Antibody Fv design against a Sphaerotilaceae N-acetyltransferase

The site on this Sphaerotilaceae N-acetyltransferase mixes exposed hydrophobic side chains with several arginines and stretches of open loop backbone. A binder has to cover the greasy groups without stranding nearby charges or hydrogen-bonding groups away from water. All structures and binding outcomes here are computed, and none has been checked by experiment.

Target sequence: MNPPVQHNPDQNRFECSLQGALALCQYRRRDGGVDFVHTEVPEALSGQGVAAAMVRQALEWARSEGLSVRPLCSYVASYMRRHPETQDLLERGA

Starting Fv: VH: QVQLVQSGAEVKKPGSSVKVSCKASGGSLSNYGLSWVRQAPGQGLEWMGGIDPIDGEINYAQKFQGRVTITADESTSTAYMELSSLRSEDTAVYYCARLGSEDYSPNGMAVWGQGTMVTVSS VL: QSVLTQPPSVSGAPGQRVTISCTGGNSNSRKVLVFHWYQQLPGAAPKLLIYGLDERASGVPDRFSGSQSGTSASLAITGLQADDEADYYCQSEEVIKILNFFGGGTQLTVL

Predicted structure:
């Protein structure tokens, strides 16, 4: 199933509104980079691939924008760990 | 507020093993990460290993790989750390610590147990 | 075991500002490090002060602040008080590999 993920740039998040519930992946922009700071999936949406879909689209967006990534959210960090092809997005040290 | 209560002090002989327990009360260990940290007398803090909050994967510091086993029993909200083949340099206070939020990575160790003194002497 | 370097000791007078540095790691690697800071009073378990990049733990006054750049971090304490006399540890976390290291600790003396 492809959860309906939308990018809400005004609120700095990716979100999925489904079955009357809202899941989100929150970020903060920096000069040339983005920090993913919070991911939340309500219990009602649990087990439907919603977090993975949001994170996948968020990372695709970061790549298209040329942004380096700091995965400061456990879901995004875990996703990138399991998907090594995304790790070239990781911000270089100082 | 969650509290972490550890098992009592132990005196052990070299070559034996010790198993320290860490029980959460007033809260849960589920959906939170946990770490074990030790401190030898007059020395600094040393991370031994921990349980990842997202997938439950257990990771160990390389220094302890092969001697330490970390487990958890979710039904009793209790985690365990077992250190084998004890030596005198393993004399230390052993702490368990729970991460502050499952939603953040990386997380700080926000809740600490009281510590368990393990003395290894002949 | 740790590659994190802290000064062994720092001192300051009451009311002054001190900083404690924490230096480690290789710049330019694709390795995201985040630093946490702990206070340890004599005979007590460590207490989380700063986590993530610069978040203060619950109940920590705003005269404690953290910052980091690349593979280095700094803890600042302003309005120094006698009760701040303690050991301070930085801890790095590599966010992808879930590896943690503590610095050697810094003994703060309030003169």
């Amino acid at each position: 199933m492809n959860p309906p993920v939308q990018h809400n740039p005004d609120q700095n998040r990716f979100e999925c509104s489904l079955q009357g519930a809202l899941a989100l992946c929150q970020y903060r922009r920096r000069d040339g980079g983005v920090d993913f700071v919070h991911t939340e999936v309500p219990e009602a949406l649990s087990g439907q691939g919603v977090a993975a879909a949001m994170v996948r689209q968020a990372l695709e967006w970061a790549r298209s924008e040329g942004l380096s990534v700091r995965p400061l959210c456990s879901y995004v960090a875990s996703y990138m760990r399991r998907h090594p092809e995304t790790q070239d997005l990781l911000e270089r040290g100082a | 507020q969650v509290q972490l209560v550890q098992s009592g002090a132990e005196v052990k002989k070299p070559g034996s093993s010790v198993k320290v327990s860490c029980k959460a009360s007033g809260g849960s260990l589920s959906n939170y990460g946990l770490s074990w940290v030790r401190q030898a007398p007059g020395q600094g803090l040393e991370w031994m290993g921990g349980i990842d909050p997202i997938d439950g994967e257990i990771n160990y510091a390389q220094k302890f790989q092969g001697r330490v086993t970390i487990t958890a029993d979710e039904s009793t909200s209790t985690a365990y750390m077992e250190l084998s083949s004890l030596r005198s340099e393993d004399t230390a206070v052993y702490y368990c610590a729970r991460l502050g939020s499952e939603d953040y990575s990386p997380n700080g160790m926000a809740v600490w147990g009281q510590g368990t003194m393990v003395t290894v002497s002949s | 075991q740790s590659v994190l370097t802290q000064p062994p000791s720092v001192s300051g007078a009451p009311g002054q500002r001190v900083t404690i540095s924490c230096t480690g790691g290789n710049s330019n690697s694709r390795k995201v490090l985040v630093f946490h800071w702990y206070q340890q009073l004599p005979g007590a378990a460590p207490k989380l002060l700063i986590y993530g990049l610069d978040e203060r733990a619950s109940g920590v006054p705003d005269r404690f602040s953290g910052s980091q750049s690349g593979t280095s971090a700094s803890l600042a304490i302003t309005g120094l008080q006698a009760d701040d006399e303690a050991d301070y540890y930085c801890q790095s976390e590599e966010v992808i590999k879930i590896l943690n290291f503590f610095g050697g600790g810094t003994q703060l003396t309030v003169l």

Numbering is sequential along each chain and follows no antibody scheme. Binder residues are marked heavy or light, and all others belong to the target.

In the starting model, heavy D52 and heavy D55 form salt bridges with target R81, and heavy I54 rests on S74. CDR-H3 reaches V37, H38 and L72. The light chain covers R70, P71, L72, R81 and L90, while its first CDR makes hydrogen bonds to the target's C-terminal tail. Each mutant is made from and compared with the baseline, the best design up to that point.

1. Light S27->N/L53->R is predicted to bind more weakly than the starting design. Light S27 only grazes G93 and A94, whereas light L53, in CDR-L2, lies against R70 and L72. The mutant cannot be placed reliably, so its contacts are unknown. An arginine next to target R70 plausibly replaces hydrophobic packing with repulsion, though the asparagine may contribute too. Neither swap is kept.

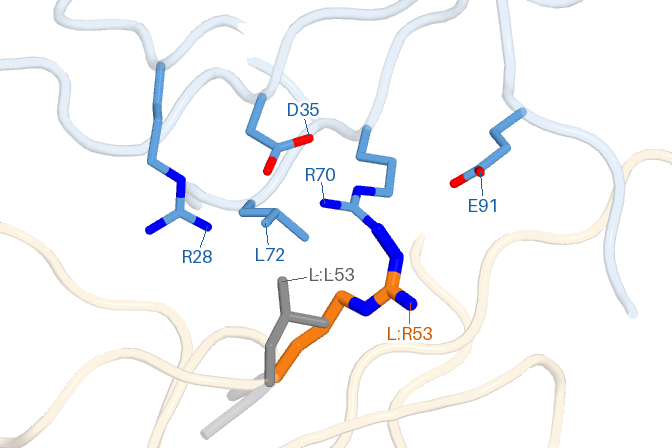
Light L53->R near target R28, R70 and L72, with the old side chain gray, the new one orange and target residues blue. Throughout, dashed lines are the polar contacts of just the one model drawn; some don't hold up in repeat predictions, and the text doesn't count them.

2. Heavy D55->V/light R30->K scores below the baseline. Heavy D55, in CDR-H2, pairs with the charge of R81, which valine cannot do. Light R30, in CDR-L1, donates hydrogen bonds to the backbone of D88 and L90, and lysine offers the same charge with fewer donors. Either loss could matter, but there is no dependable pose to inspect.

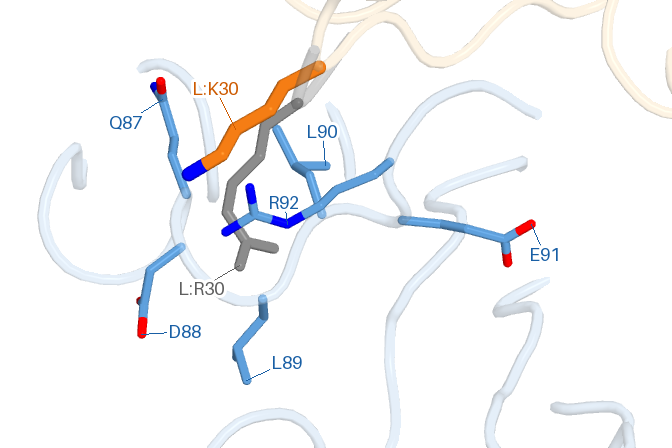
Light R30->K beside target D88, L90 and R92.

3. Heavy E102->L/light I98->L comes out about level with the baseline and is not adopted. Heavy E102, in CDR-H3, only brushes S74, and its replacement finds no lasting partner. In CDR-L3, leucine at light 98 leans on R81 as isoleucine does. Light V32 loses contact with L90, but trading a marginal residue and a close isomer appears to change little overall.

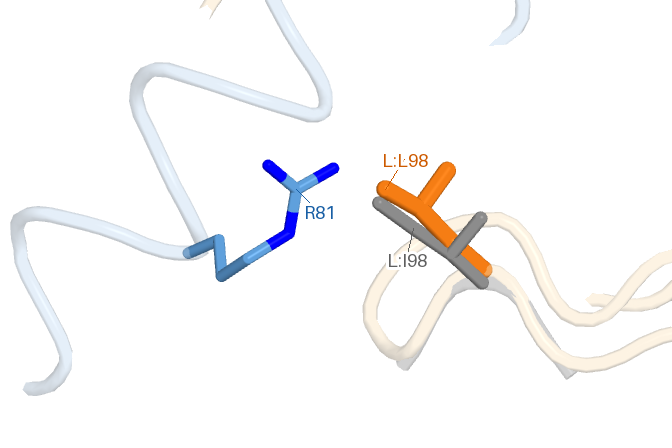
Light I98->L beside target R81.

4. Heavy Y104->W leaves predicted binding essentially unchanged. The tyrosine in CDR-H3 touches V37, while the larger indole lies against H38 and C73 instead. One patch of contact seems to be exchanged for another of similar worth, and the starting design remains the baseline.

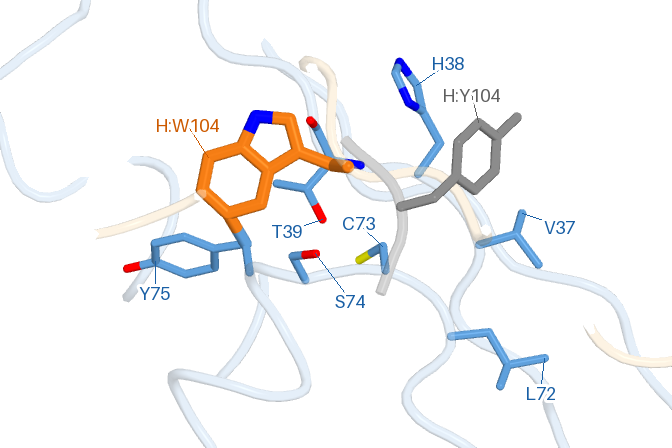
Heavy Y104->W among target V37, H38, C73 and Y75.

5. Heavy P106->G/light I98->Q is predicted to bind more tightly and becomes the baseline. Proline in CDR-H3 sits on L72, whereas glycine only skims L72, C73 and S74. Glutamine at light 98 keeps the contact with R81. The Fv shifts, bringing light V34 onto L72 and moving light I96 from R81 to Q87, while light V32 leaves R70. Removing the rigid ring may help the loops settle differently, and glutamine may suit a charged neighbor, but neither swap is tested alone.

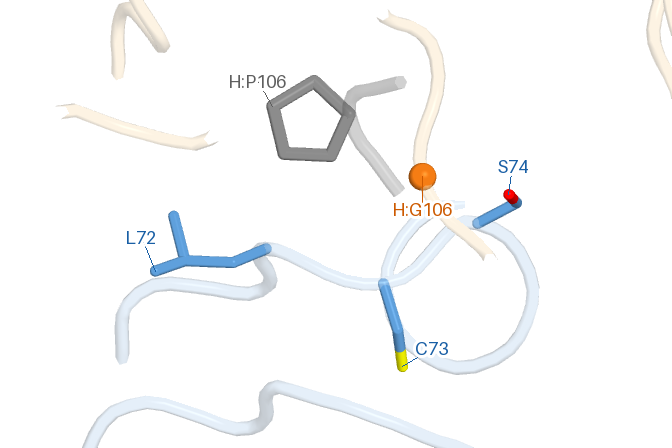
Heavy P106->G near target L72, C73 and S74, with the old binder laid onto the new pose.

6. Light V32->K/I96->F scores far below the baseline. Light V32, in CDR-L1, contacts P71, L90 and E91, and light I96, in CDR-L3, contacts Q87 and L90. Both aliphatic partners of L90 are thus replaced at once, one by a charge and the other by a bulky ring. No reliable pose results, so disruption of this patch is an inference.

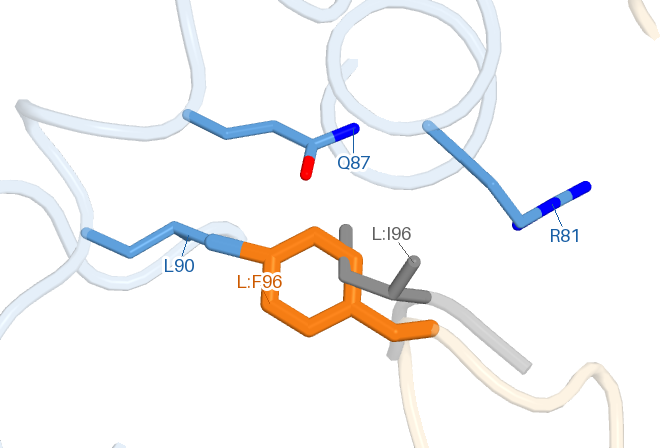
Light I96->F near target R81, Q87 and L90.

7. With heavy G106->N/light L53->Q, the Fv is predicted to bind more weakly. The asparagine makes no steady contact where glycine skims the surface. Glutamine at light 53 forms a hydrogen bond to R70 but gives up leucine's packing against R70 and L72. The pose moves, restoring the salt bridge from heavy D55 to R81 while breaking the backbone hydrogen bond from heavy S105 to S74 and CDR-L3 contacts with A77 and Q87. The new polar interactions apparently do not repay these losses.

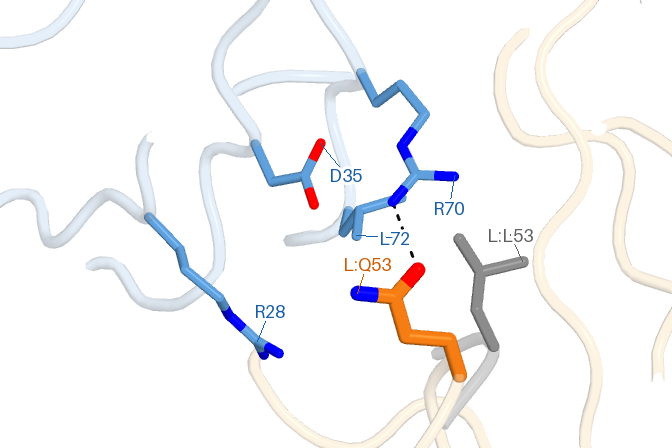
Light L53->Q near target R28, D35, R70 and L72.

8. Light L53->S/D54->Y falls below the baseline. Serine loses the hold that leucine has on R70 and L72, probably because it is too short. Next door in CDR-L2, light D54 forms a salt bridge with R28, whereas tyrosine makes only glancing contact with R28 and R70. Heavy S105 also loses its bond to S74. Hydrophobic packing and a charge pair disappear together, so their costs cannot be separated.

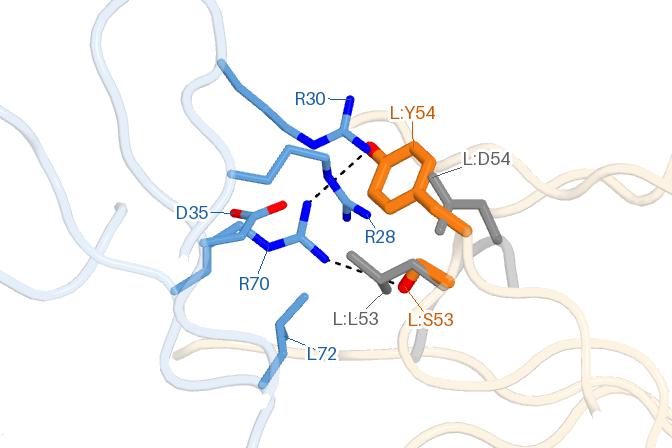
Light L53->S/D54->Y facing target R28, R70 and L72.

9. Heavy N107->F scores on a par with the baseline and is left out. This CDR-H3 asparagine hydrogen-bonds to S74, while phenylalanine lies on L72 and C73. In the shifted pose, heavy D55 regains R81 and light R30 regains D88, but CDR-L3 loses contacts with A77 and Q87 and a backbone hydrogen bond to R81. The gains and losses seem to cancel.

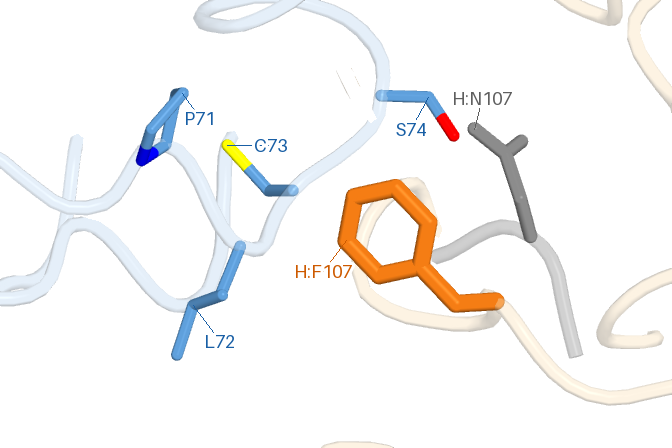
Heavy N107->F beside target P71, L72, C73 and S74.

10. Light I96->Y is predicted to bind much more weakly. Isoleucine fits against Q87 and L90, and with tyrosine the model finds no trustworthy arrangement of the complex. This lone swap suggests that the spot suits a compact aliphatic group and accommodates an aromatic ring poorly. That reading also fits the phenylalanine in mutant 6.

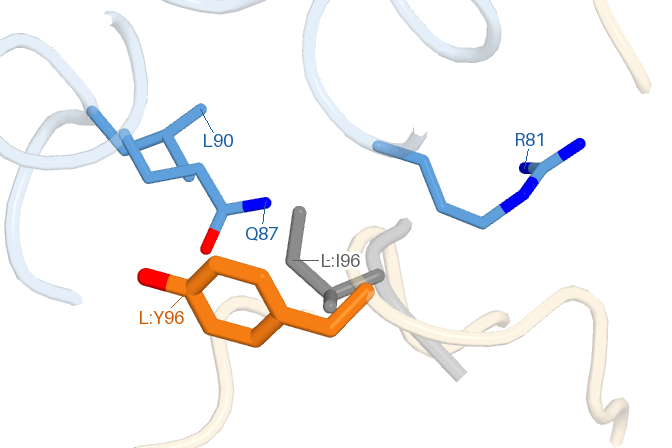
Light I96->Y near target R81, Q87 and L90.

11. Heavy G106->M/light I96->Y lands far below the baseline. Methionine adds bulk where glycine sits close to L72, C73 and S74, and tyrosine again replaces the isoleucine on Q87 and L90. The pose is too uncertain to read. Since the tyrosine alone causes a large drop, this mutant says little about methionine.

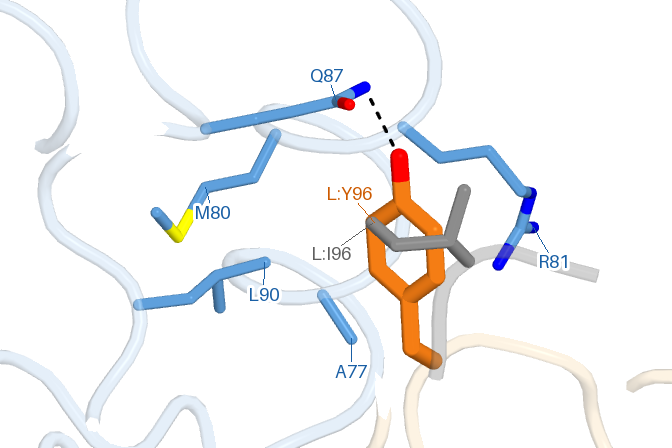
Light I96->Y among target A77, M80, R81, Q87 and L90.

12. Heavy G106->K makes no appreciable difference to predicted binding, so glycine stays. Lysine reaches L72 and the pose shifts, with light V34 losing that same residue. Light V32 picks up R70 and light I96 gains a backbone hydrogen bond to R81, while contacts with S74 and A77 lapse. A long side chain is tolerated here, so the gain in mutant 5 is unlikely to reflect a strict need for glycine.

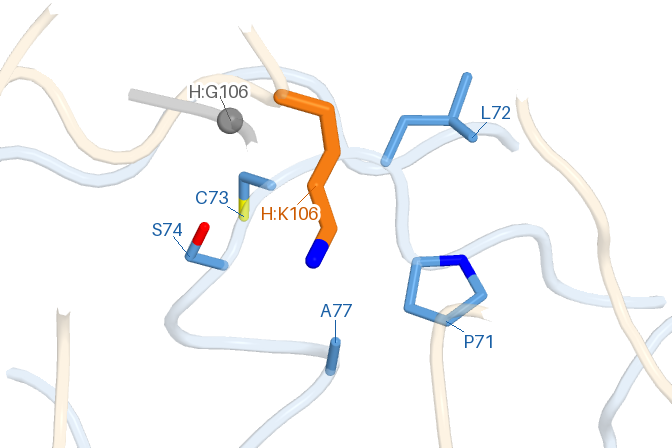
Heavy G106->K near target P71, L72, S74 and A77.

13. Heavy Y104->W/light L53->I scores above the baseline, and both swaps carry forward. By now heavy Y104 has no stable target contact, whereas tryptophan lies against T39 and Y75. Isoleucine at light 53 preserves the packing on R70 and L72, and heavy S105 loses its backbone bond to S74. The indole's new contacts are a plausible source of the gain, although the isoleucine may share the credit. The same tryptophan is neutral in mutant 4, where it meets different residues, so its value may depend on the surrounding design.

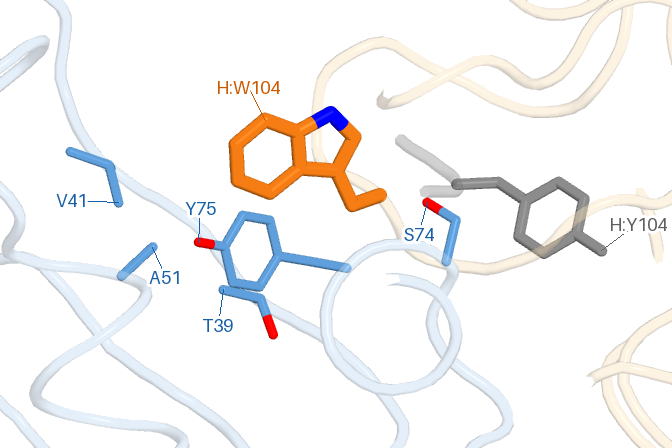
Heavy Y104->W near target T39 and Y75, with the old binder laid onto the new pose.

14. Heavy I54->L is predicted to bind more weakly than the new baseline. In CDR-H2, isoleucine spans S74, Y75 and S78 on a target helix. Leucine keeps Y75 and S78 but misses S74. The two side chains are equal in size, so branching close to the backbone probably gives the better fit, and isoleucine is retained.

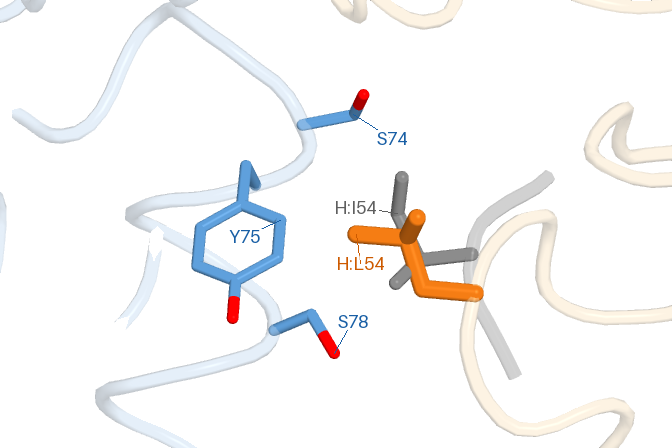
Heavy I54->L against target S74, Y75 and S78.

15. Light V34->I scores above the baseline and is kept. Both residues contact L72 from CDR-L1, and the extra carbon may fill the space more completely. Elsewhere in that loop, light K31 gains a backbone-to-backbone hydrogen bond with G93, and light R30 no longer sits near the like charge of R92. Part of the benefit may therefore be indirect.

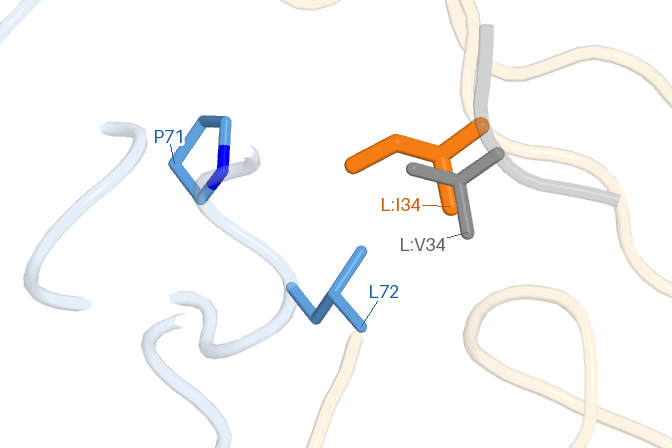
Light V34->I beside target P71 and L72.

The best design overall is mutant 15, which carries heavy Y104->W/P106->G and light V34->I/L53->I/I98->Q. It is predicted to bind far more tightly than the starting Fv, and its interface is modelled with confidence.

Final Fv: VH: QVQLVQSGAEVKKPGSSVKVSCKASGGSLSNYGLSWVRQAPGQGLEWMGGIDPIDGEINYAQKFQGRVTITADESTSTAYMELSSLRSEDTAVYYCARLGSEDWSGNGMAVWGQGTMVTVSS VL: QSVLTQPPSVSGAPGQRVTISCTGGNSNSRKVLIFHWYQQLPGAAPKLLIYGIDERASGVPDRFSGSQSGTSASLAITGLQADDEADYYCQSEEVIKQLNFFGGGTQLTVL

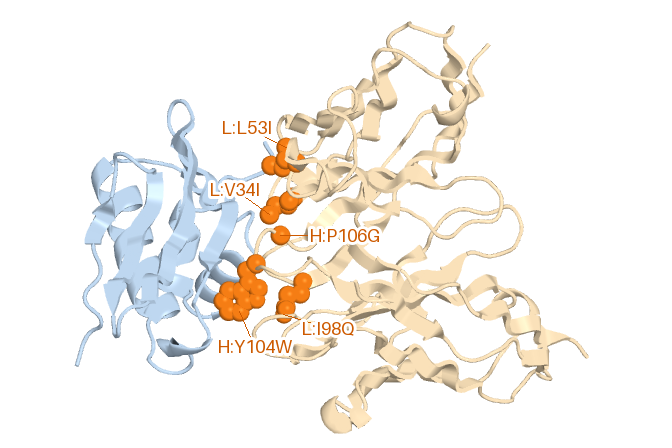
The whole final complex, with the target pale blue, the binder pale orange and side chains that differ from the start as orange spheres.

The predictions favor branched aliphatic side chains over this target's hydrophobic loop residues: light I34 and light I53 on L72, light V95 on P71, and light V32 and light I96 on L90. On the heavy side, they favor isoleucine at heavy 54 across S74, Y75 and S78. Tryptophan at heavy 104 covers T39 and Y75 and makes a backbone hydrogen bond with T39, although its benefit appears only alongside another swap.

Around this packing, the preferred model meets arginines with acids. Heavy D52 pairs with R81, which light Q98 also touches, and light D54 and light E55 pair with R28. Heavy D103 and heavy S105 engage H38, and the CDR-L1 backbone binds the tail at G93 and A94. Heavy 102, heavy 106 and heavy 107 appear to allow some variety.

The predictions argue most strongly against an aromatic ring at light 96, and also against leucine at heavy 54. Polar or charged residues at light 53 are best avoided too, with the caution that each was tried together with a second swap.